Q: How can a small helical binder cover a surface that mixes exposed hydrophobic side chains with charges and backbone groups needing polar partners? The target is an acyl-CoA thioester hydrolase from Flavobacteriales.

Target: MIHTTHSLRVRYGETDPMKYVYYGNYAEYFEVGRVELFRSIGISYDEIENQGIWLPVSDYKIKYIRPALYDQKLEIHTYVKKIPGVRIEFEYEIFNEEKVKITEASTTLFFLDAKTSKIIKCPDFLMKLIEENWQH

Starting 83-residue minibinder: GNPYESEAPPAVRVLVEVLRAMREKGLSSLQKRFIAVHELMLARFGEERTAELAQEMLARVRRSGDEAENARAIAALAEEARQ

A: It must bury nonpolar surface without stranding polar groups. All structures and binding effects here are computed, and none has been tested experimentally.

Q: In the first round, how do G1S and L15F look for binding?

A: Unremarkable, with predicted binding unchanged. Binder position 1 makes no lasting contact, and F15 in helix 2 meets target P56 just as leucine does. The starting design remains the current lead.

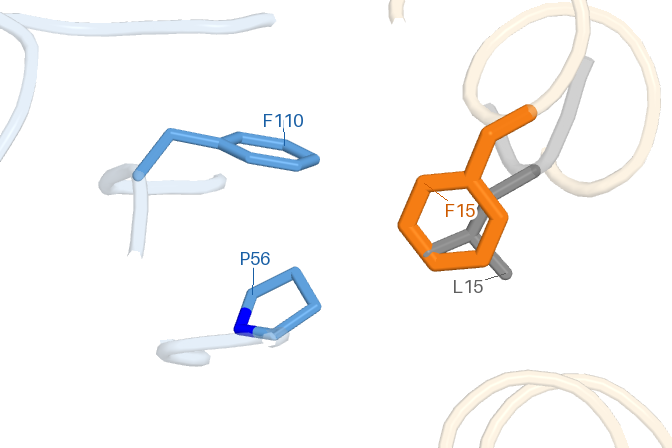
L15F near target P56 and F110, with the old side chain gray, the new one orange and target residues blue. Dashes in these pictures mark polar contacts in a single prediction; the discussion ignores those that don't recur across predictions.

Q: Do P9N, L42H and A43N do anything to binding?

A: Yes, they are predicted to weaken it. Loop residue 9 trades packing against target S58 and F110 for a hydrogen bond to the S58 backbone, while position 42 in helix 3 loosens from target V57 and S58. N43 gains target A27, apparently without compensating.

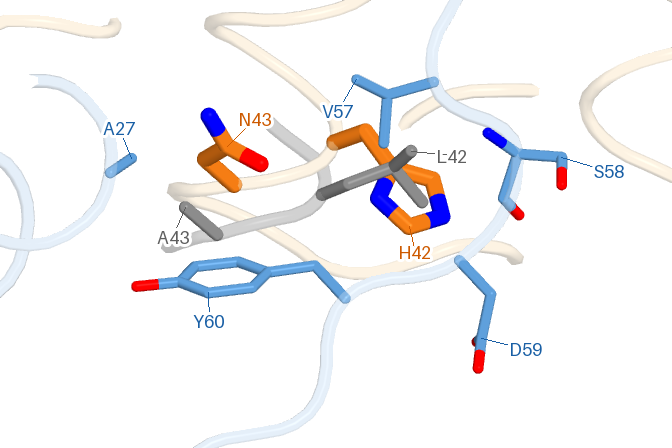
L42H and A43N near target A27, V57, S58 and Y60.

Q: Which direction does binding move with V12F, A43G and R60S?

A: Sharply upward in the prediction, making this the current lead. In helix 2, V12 reaches target S58 and F110; phenylalanine adds P56, V57 and I119. Filling that largely nonpolar patch is the likeliest cause, though it isn't isolated: G43 mostly withdraws from target Y60, and binder position 60 stays off the interface. Binder E47 also no longer sits near the like charge of target D59.

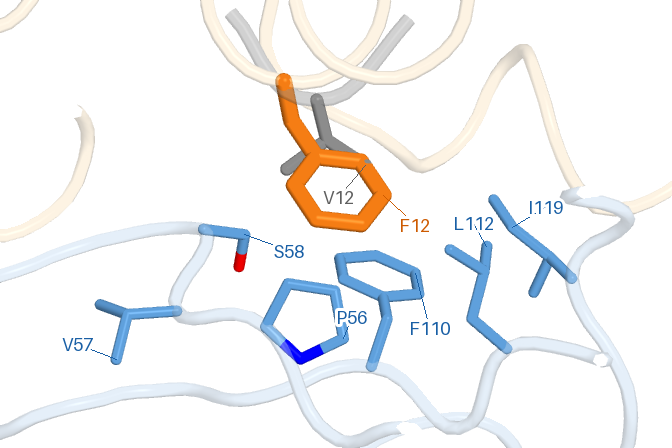
V12F near target P56, V57, F110 and I119.

Q: Is the L15F, R23P, R82Q variant predicted to bind more strongly?

A: No, it is predicted to bind far more weakly. Proline removes binder R23's hydrogen bonds to the target backbone at A114 and K115, and may disturb helix 2. In helix 5, Q82 still touches target G24 but loses the backbone hydrogen bond there and the salt bridge to target E28.

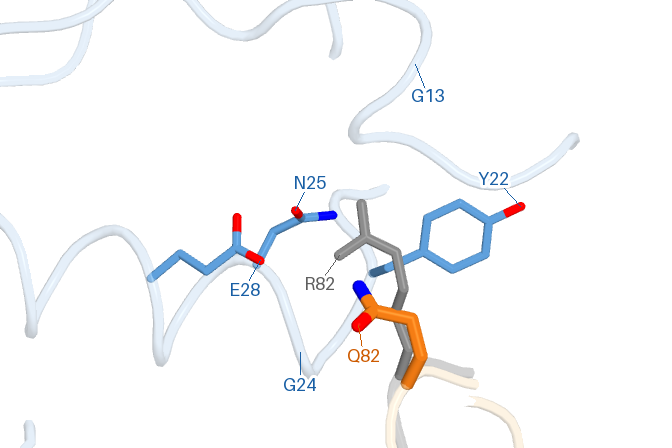
R82Q near target G24 and E28.

Q: Should F12I with K32M keep, gain or lose binding?

A: It is expected to lose a great deal. Isoleucine falls short of target V57 and I119, which the ring reaches. M32 in helix 3 still lies against target W54 but, being uncharged, cannot keep the salt bridge to target E49.

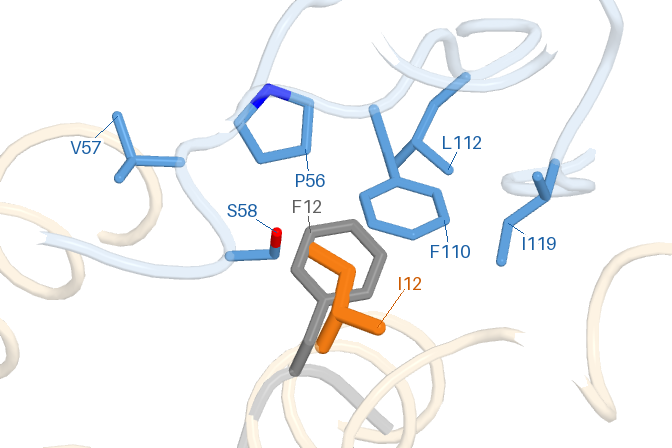
F12I near target V57, F110 and I119.

Q: What is the forecast for complex formation with E5K and I35W?

A: It is predicted to be disfavoured. Binder position 5 only grazes target I119 either way. W35 in helix 3 keeps target W54 and P56 and adds L55, so the contacts don't explain the loss.

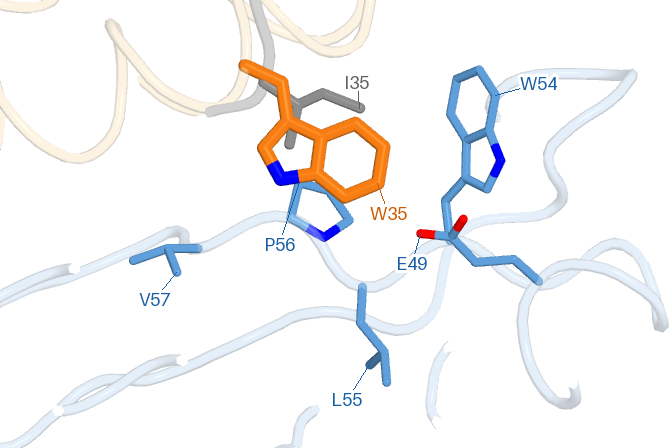
I35W near target W54, L55 and P56.

Q: How do V16L, R23P and S64T look?

A: Poor; modelled binding deteriorates. Position 16 in helix 2 moves from target S117 to the nonpolar L112 and I119, a reasonable match for leucine, and loop residue 64 makes no stable contact. Suspicion falls on P23, which again loses the hydrogen bonds to the target backbone.

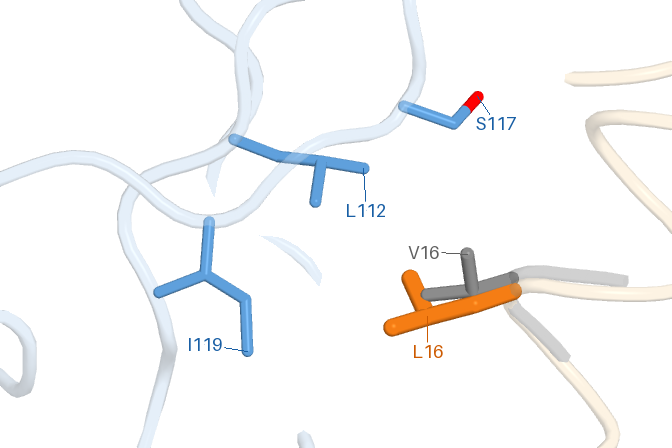
V16L near target L112, S117 and I119.

Q: Do N2H and L42I affect binding at all?

A: Not really, they are predicted to be neutral and aren't kept. Loop residue 2 exchanges a hydrogen bond to the target I119 backbone for contact with K118. Position 42 slides along the target strand from V57 and S58 to S58 and D59.

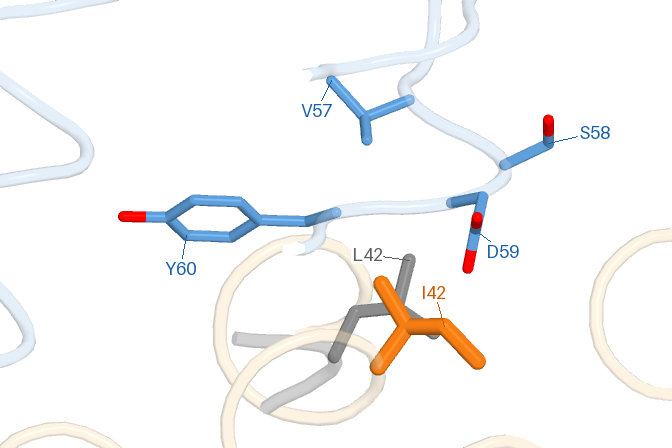
L42I near target V57, S58 and D59.

Q: Which way does binding go with I35F and R44D?

A: Steeply downward, by prediction. F35 retains target W54 and P56, while the short, acidic D44, also in helix 3, nearly loses arginine's contact with target Y23. Either that loss or a poorly fitting ring could be responsible.

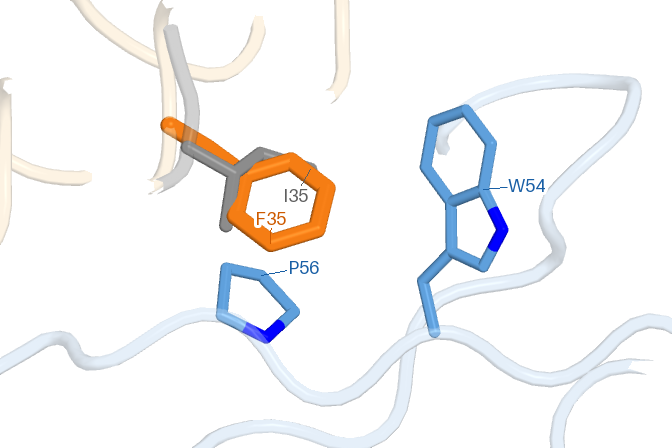
I35F near target W54 and P56.

Q: Should the F12Y, I35V, L42K variant bind more strongly?

A: No, it is modelled as weaker. Y12 keeps the ring's contacts and hydrogen-bonds to the target F110 backbone. K42 leaves target V57 but bonds to the S58 backbone and pairs with D59, while the smaller V35 loses target W54. The new polar bonds may not repay the lost packing and the cost of shedding water.

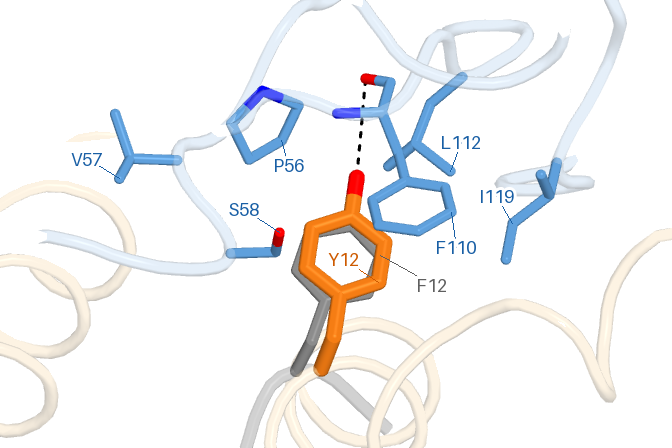
F12Y near target P56, F110 and I119.

Q: Is binding kept, gained or lost with A8F, R44W and R82Y?

A: Some is expected to be lost. Loop residue F8 adds target I119 to its F110 contact, and W44 shifts from target Y23 to Y22 and G24. Y82 gives up the hydrogen bond to target G24 and the salt bridge to E28, which added aromatic surface may not replace.

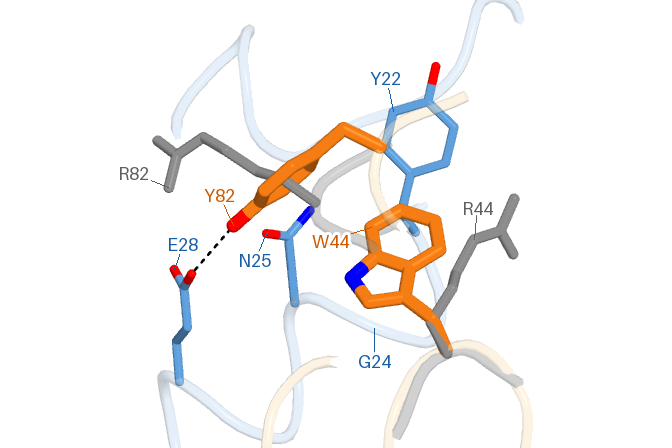
R82Y and R44W near target Y22, G24 and E28, with the old binder laid onto the new pose.

Q: How would I35N, E39R and E47N affect complex formation?

A: It is predicted to be strongly disfavoured. Polar N35 abandons target W54 and only brushes P56. Reversing the charge at 39 in helix 3 replaces a salt bridge to target R34 with one to E31 and drops contact with target Y60. N47 hardly reaches the target, so the first two mutations are likelier causes.

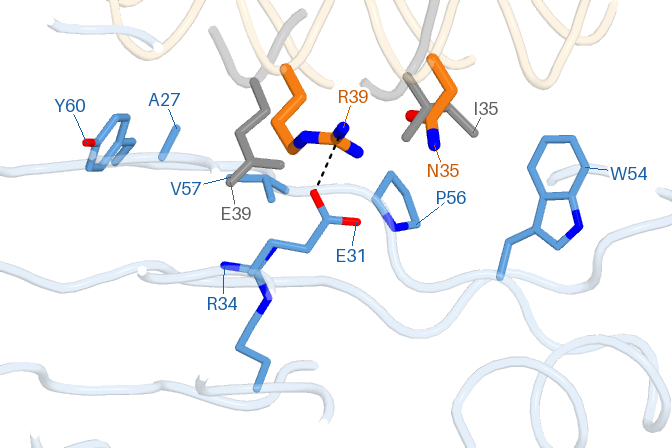
E39R and I35N near target E31, R34, W54 and P56.

Q: How do E7W and F12N look for binding?

A: Very poor; predicted binding drops sharply. W7 in helix 1 rests on target V86 and R87 but forfeits the R87 salt bridge. N12 hydrogen-bonds to the target S58 backbone while losing P56, V57 and I119, probably leaving that patch underfilled.

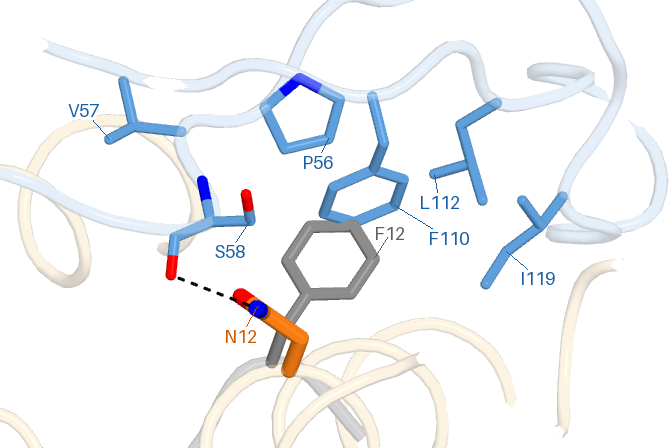
F12N near target P56, S58 and F110.

Q: Do E5M and F12D change binding?

A: Yes, they greatly weaken it in the model. M5 settles against target I119, and D12 bonds to target S58 and pairs with R87. But binder E7 loses its own bridge to that arginine, and a small carboxylate seems a poor substitute for a ring spanning nonpolar surface.

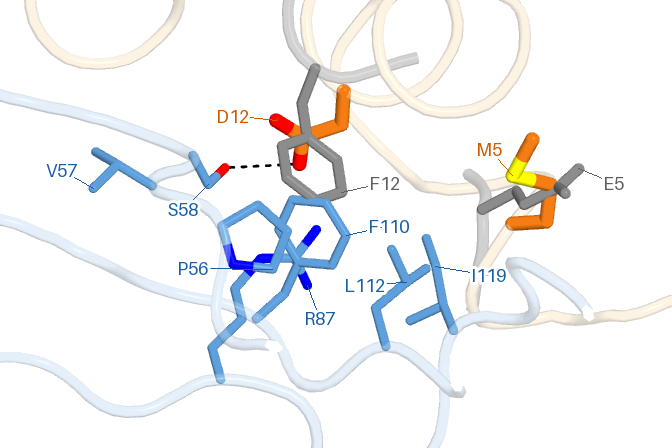
F12D and E5M near target S58, R87, F110 and I119.

Q: Where does binding move with L15M, L19R and L40V?

A: Far downward, as computed. In the current lead, L15 skims target P56, L19 skims target L112 and S117, and L40 in helix 3 rests on target G24. The variant cannot be placed reliably on the target, so no new contacts can explain the drop.

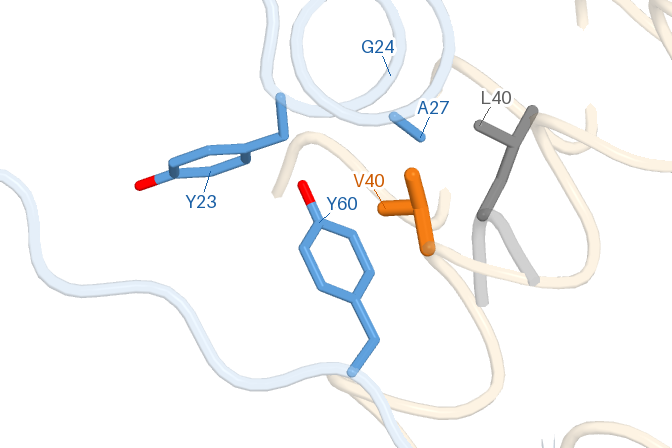
L40V near target Y23, G24 and A27.

Q: Is the G43I, A81Y variant predicted to bind more strongly?

A: No, it is predicted to be comparable, so the current lead stays. I43 extends helix 3's contacts to target Y23, A27 and Y60, and Y81 in helix 5 hydrogen-bonds to the target G24 backbone. Binder L40 loses that glycine, perhaps offsetting the gains.

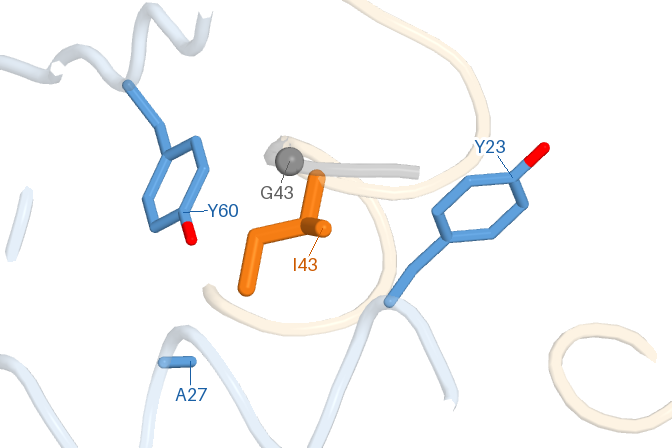
G43I near target Y23, A27 and Y60.

Q: Should E7L with V16L keep, gain or lose binding?

A: It is expected to gain, and becomes the current lead. L7 replaces the salt bridge to target R87 with a hydrogen bond from its own backbone. L16 leaves target S117 for L112 and I119, plausibly a better hydrophobic match. Neither mutation is isolated, though R23P may have masked a benefit of V16L earlier.

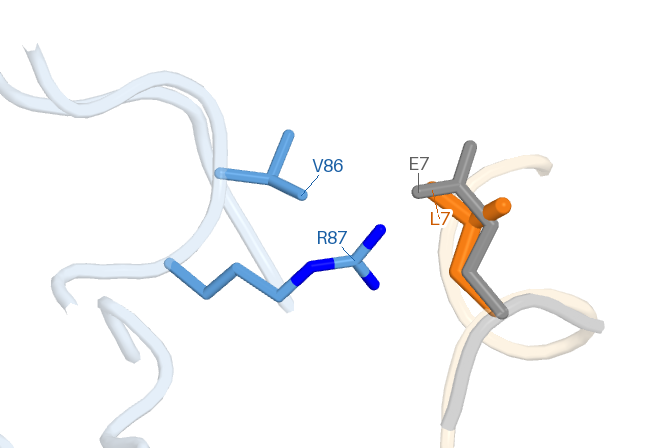
E7L near target V86 and R87.

Q: What happens to complex formation with A36G and E48D?

A: It is predicted to be unaffected, and neither is kept. These positions, in helices 3 and 4, have no persistent target contact before or after.

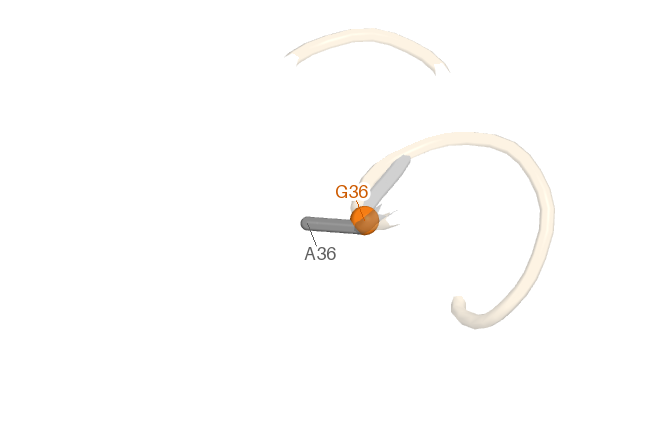
A36G, with no target residue close enough to draw.

Q: How do L19H and R82W look?

A: Poor; computed binding deteriorates. H19 in helix 2 gains target W54 and a hydrogen bond to S117. Position 82 spreads from target Y22 onto G24, N25 and E28, adding backbone hydrogen bonds. These richer contacts don't account for the decline.

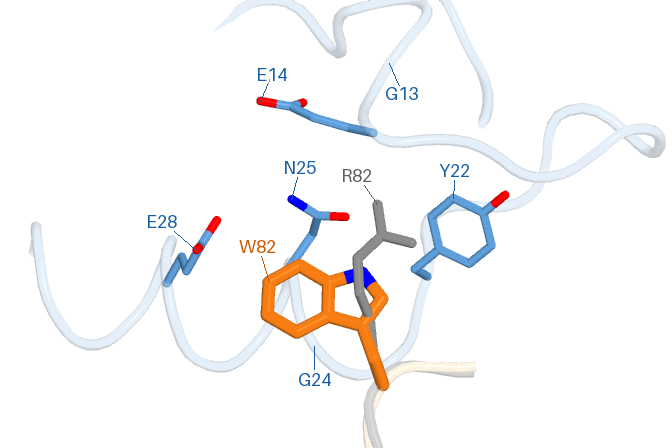
R82W near target Y22, G24, N25 and E28.

Q: Which design comes out best overall?

A: The one carrying E7L, V12F, V16L, A43G and R60S, predicted to bind far better than the start, with a confidently modelled interface.

Final design: GNPYESLAPPAFRVLLEVLRAMREKGLSSLQKRFIAVHELMLGRFGEERTAELAQEMLASVRRSGDEAENARAIAALAEEARQ

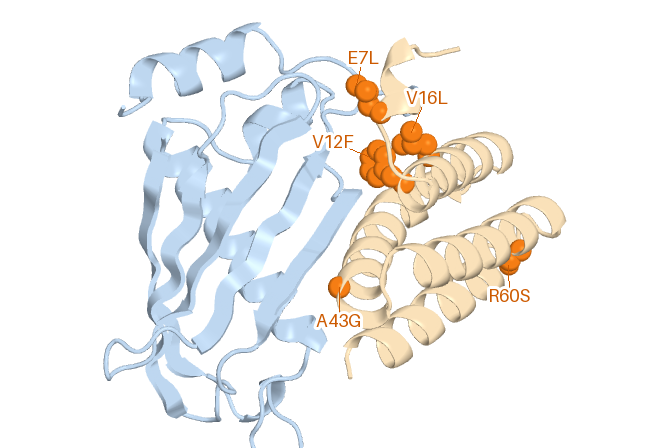
The final complex, with the target pale blue, the binder pale orange and side chains that differ from the start as orange spheres.

Q: What does this target want from a binder?

A: The predictions favour a hydrophobic centre: phenylalanine at binder position 12 across target P56, V57, F110 and I119, leucine at 16 against target L112 and I119, and isoleucine at 35 on target W54 and P56. Around it, they favour binder K32 and E39 opposite target E49 and R34, R23 bonding to the target K115 backbone, and R44 and R82 against target Y23 and Y22.

Because the mutations come in groups, individual roles remain inferences. Still, the predictions argue against smaller or more polar residues at 12, aromatic or smaller ones at 35, proline at 23, and giving up those surrounding charges simply to add contacts.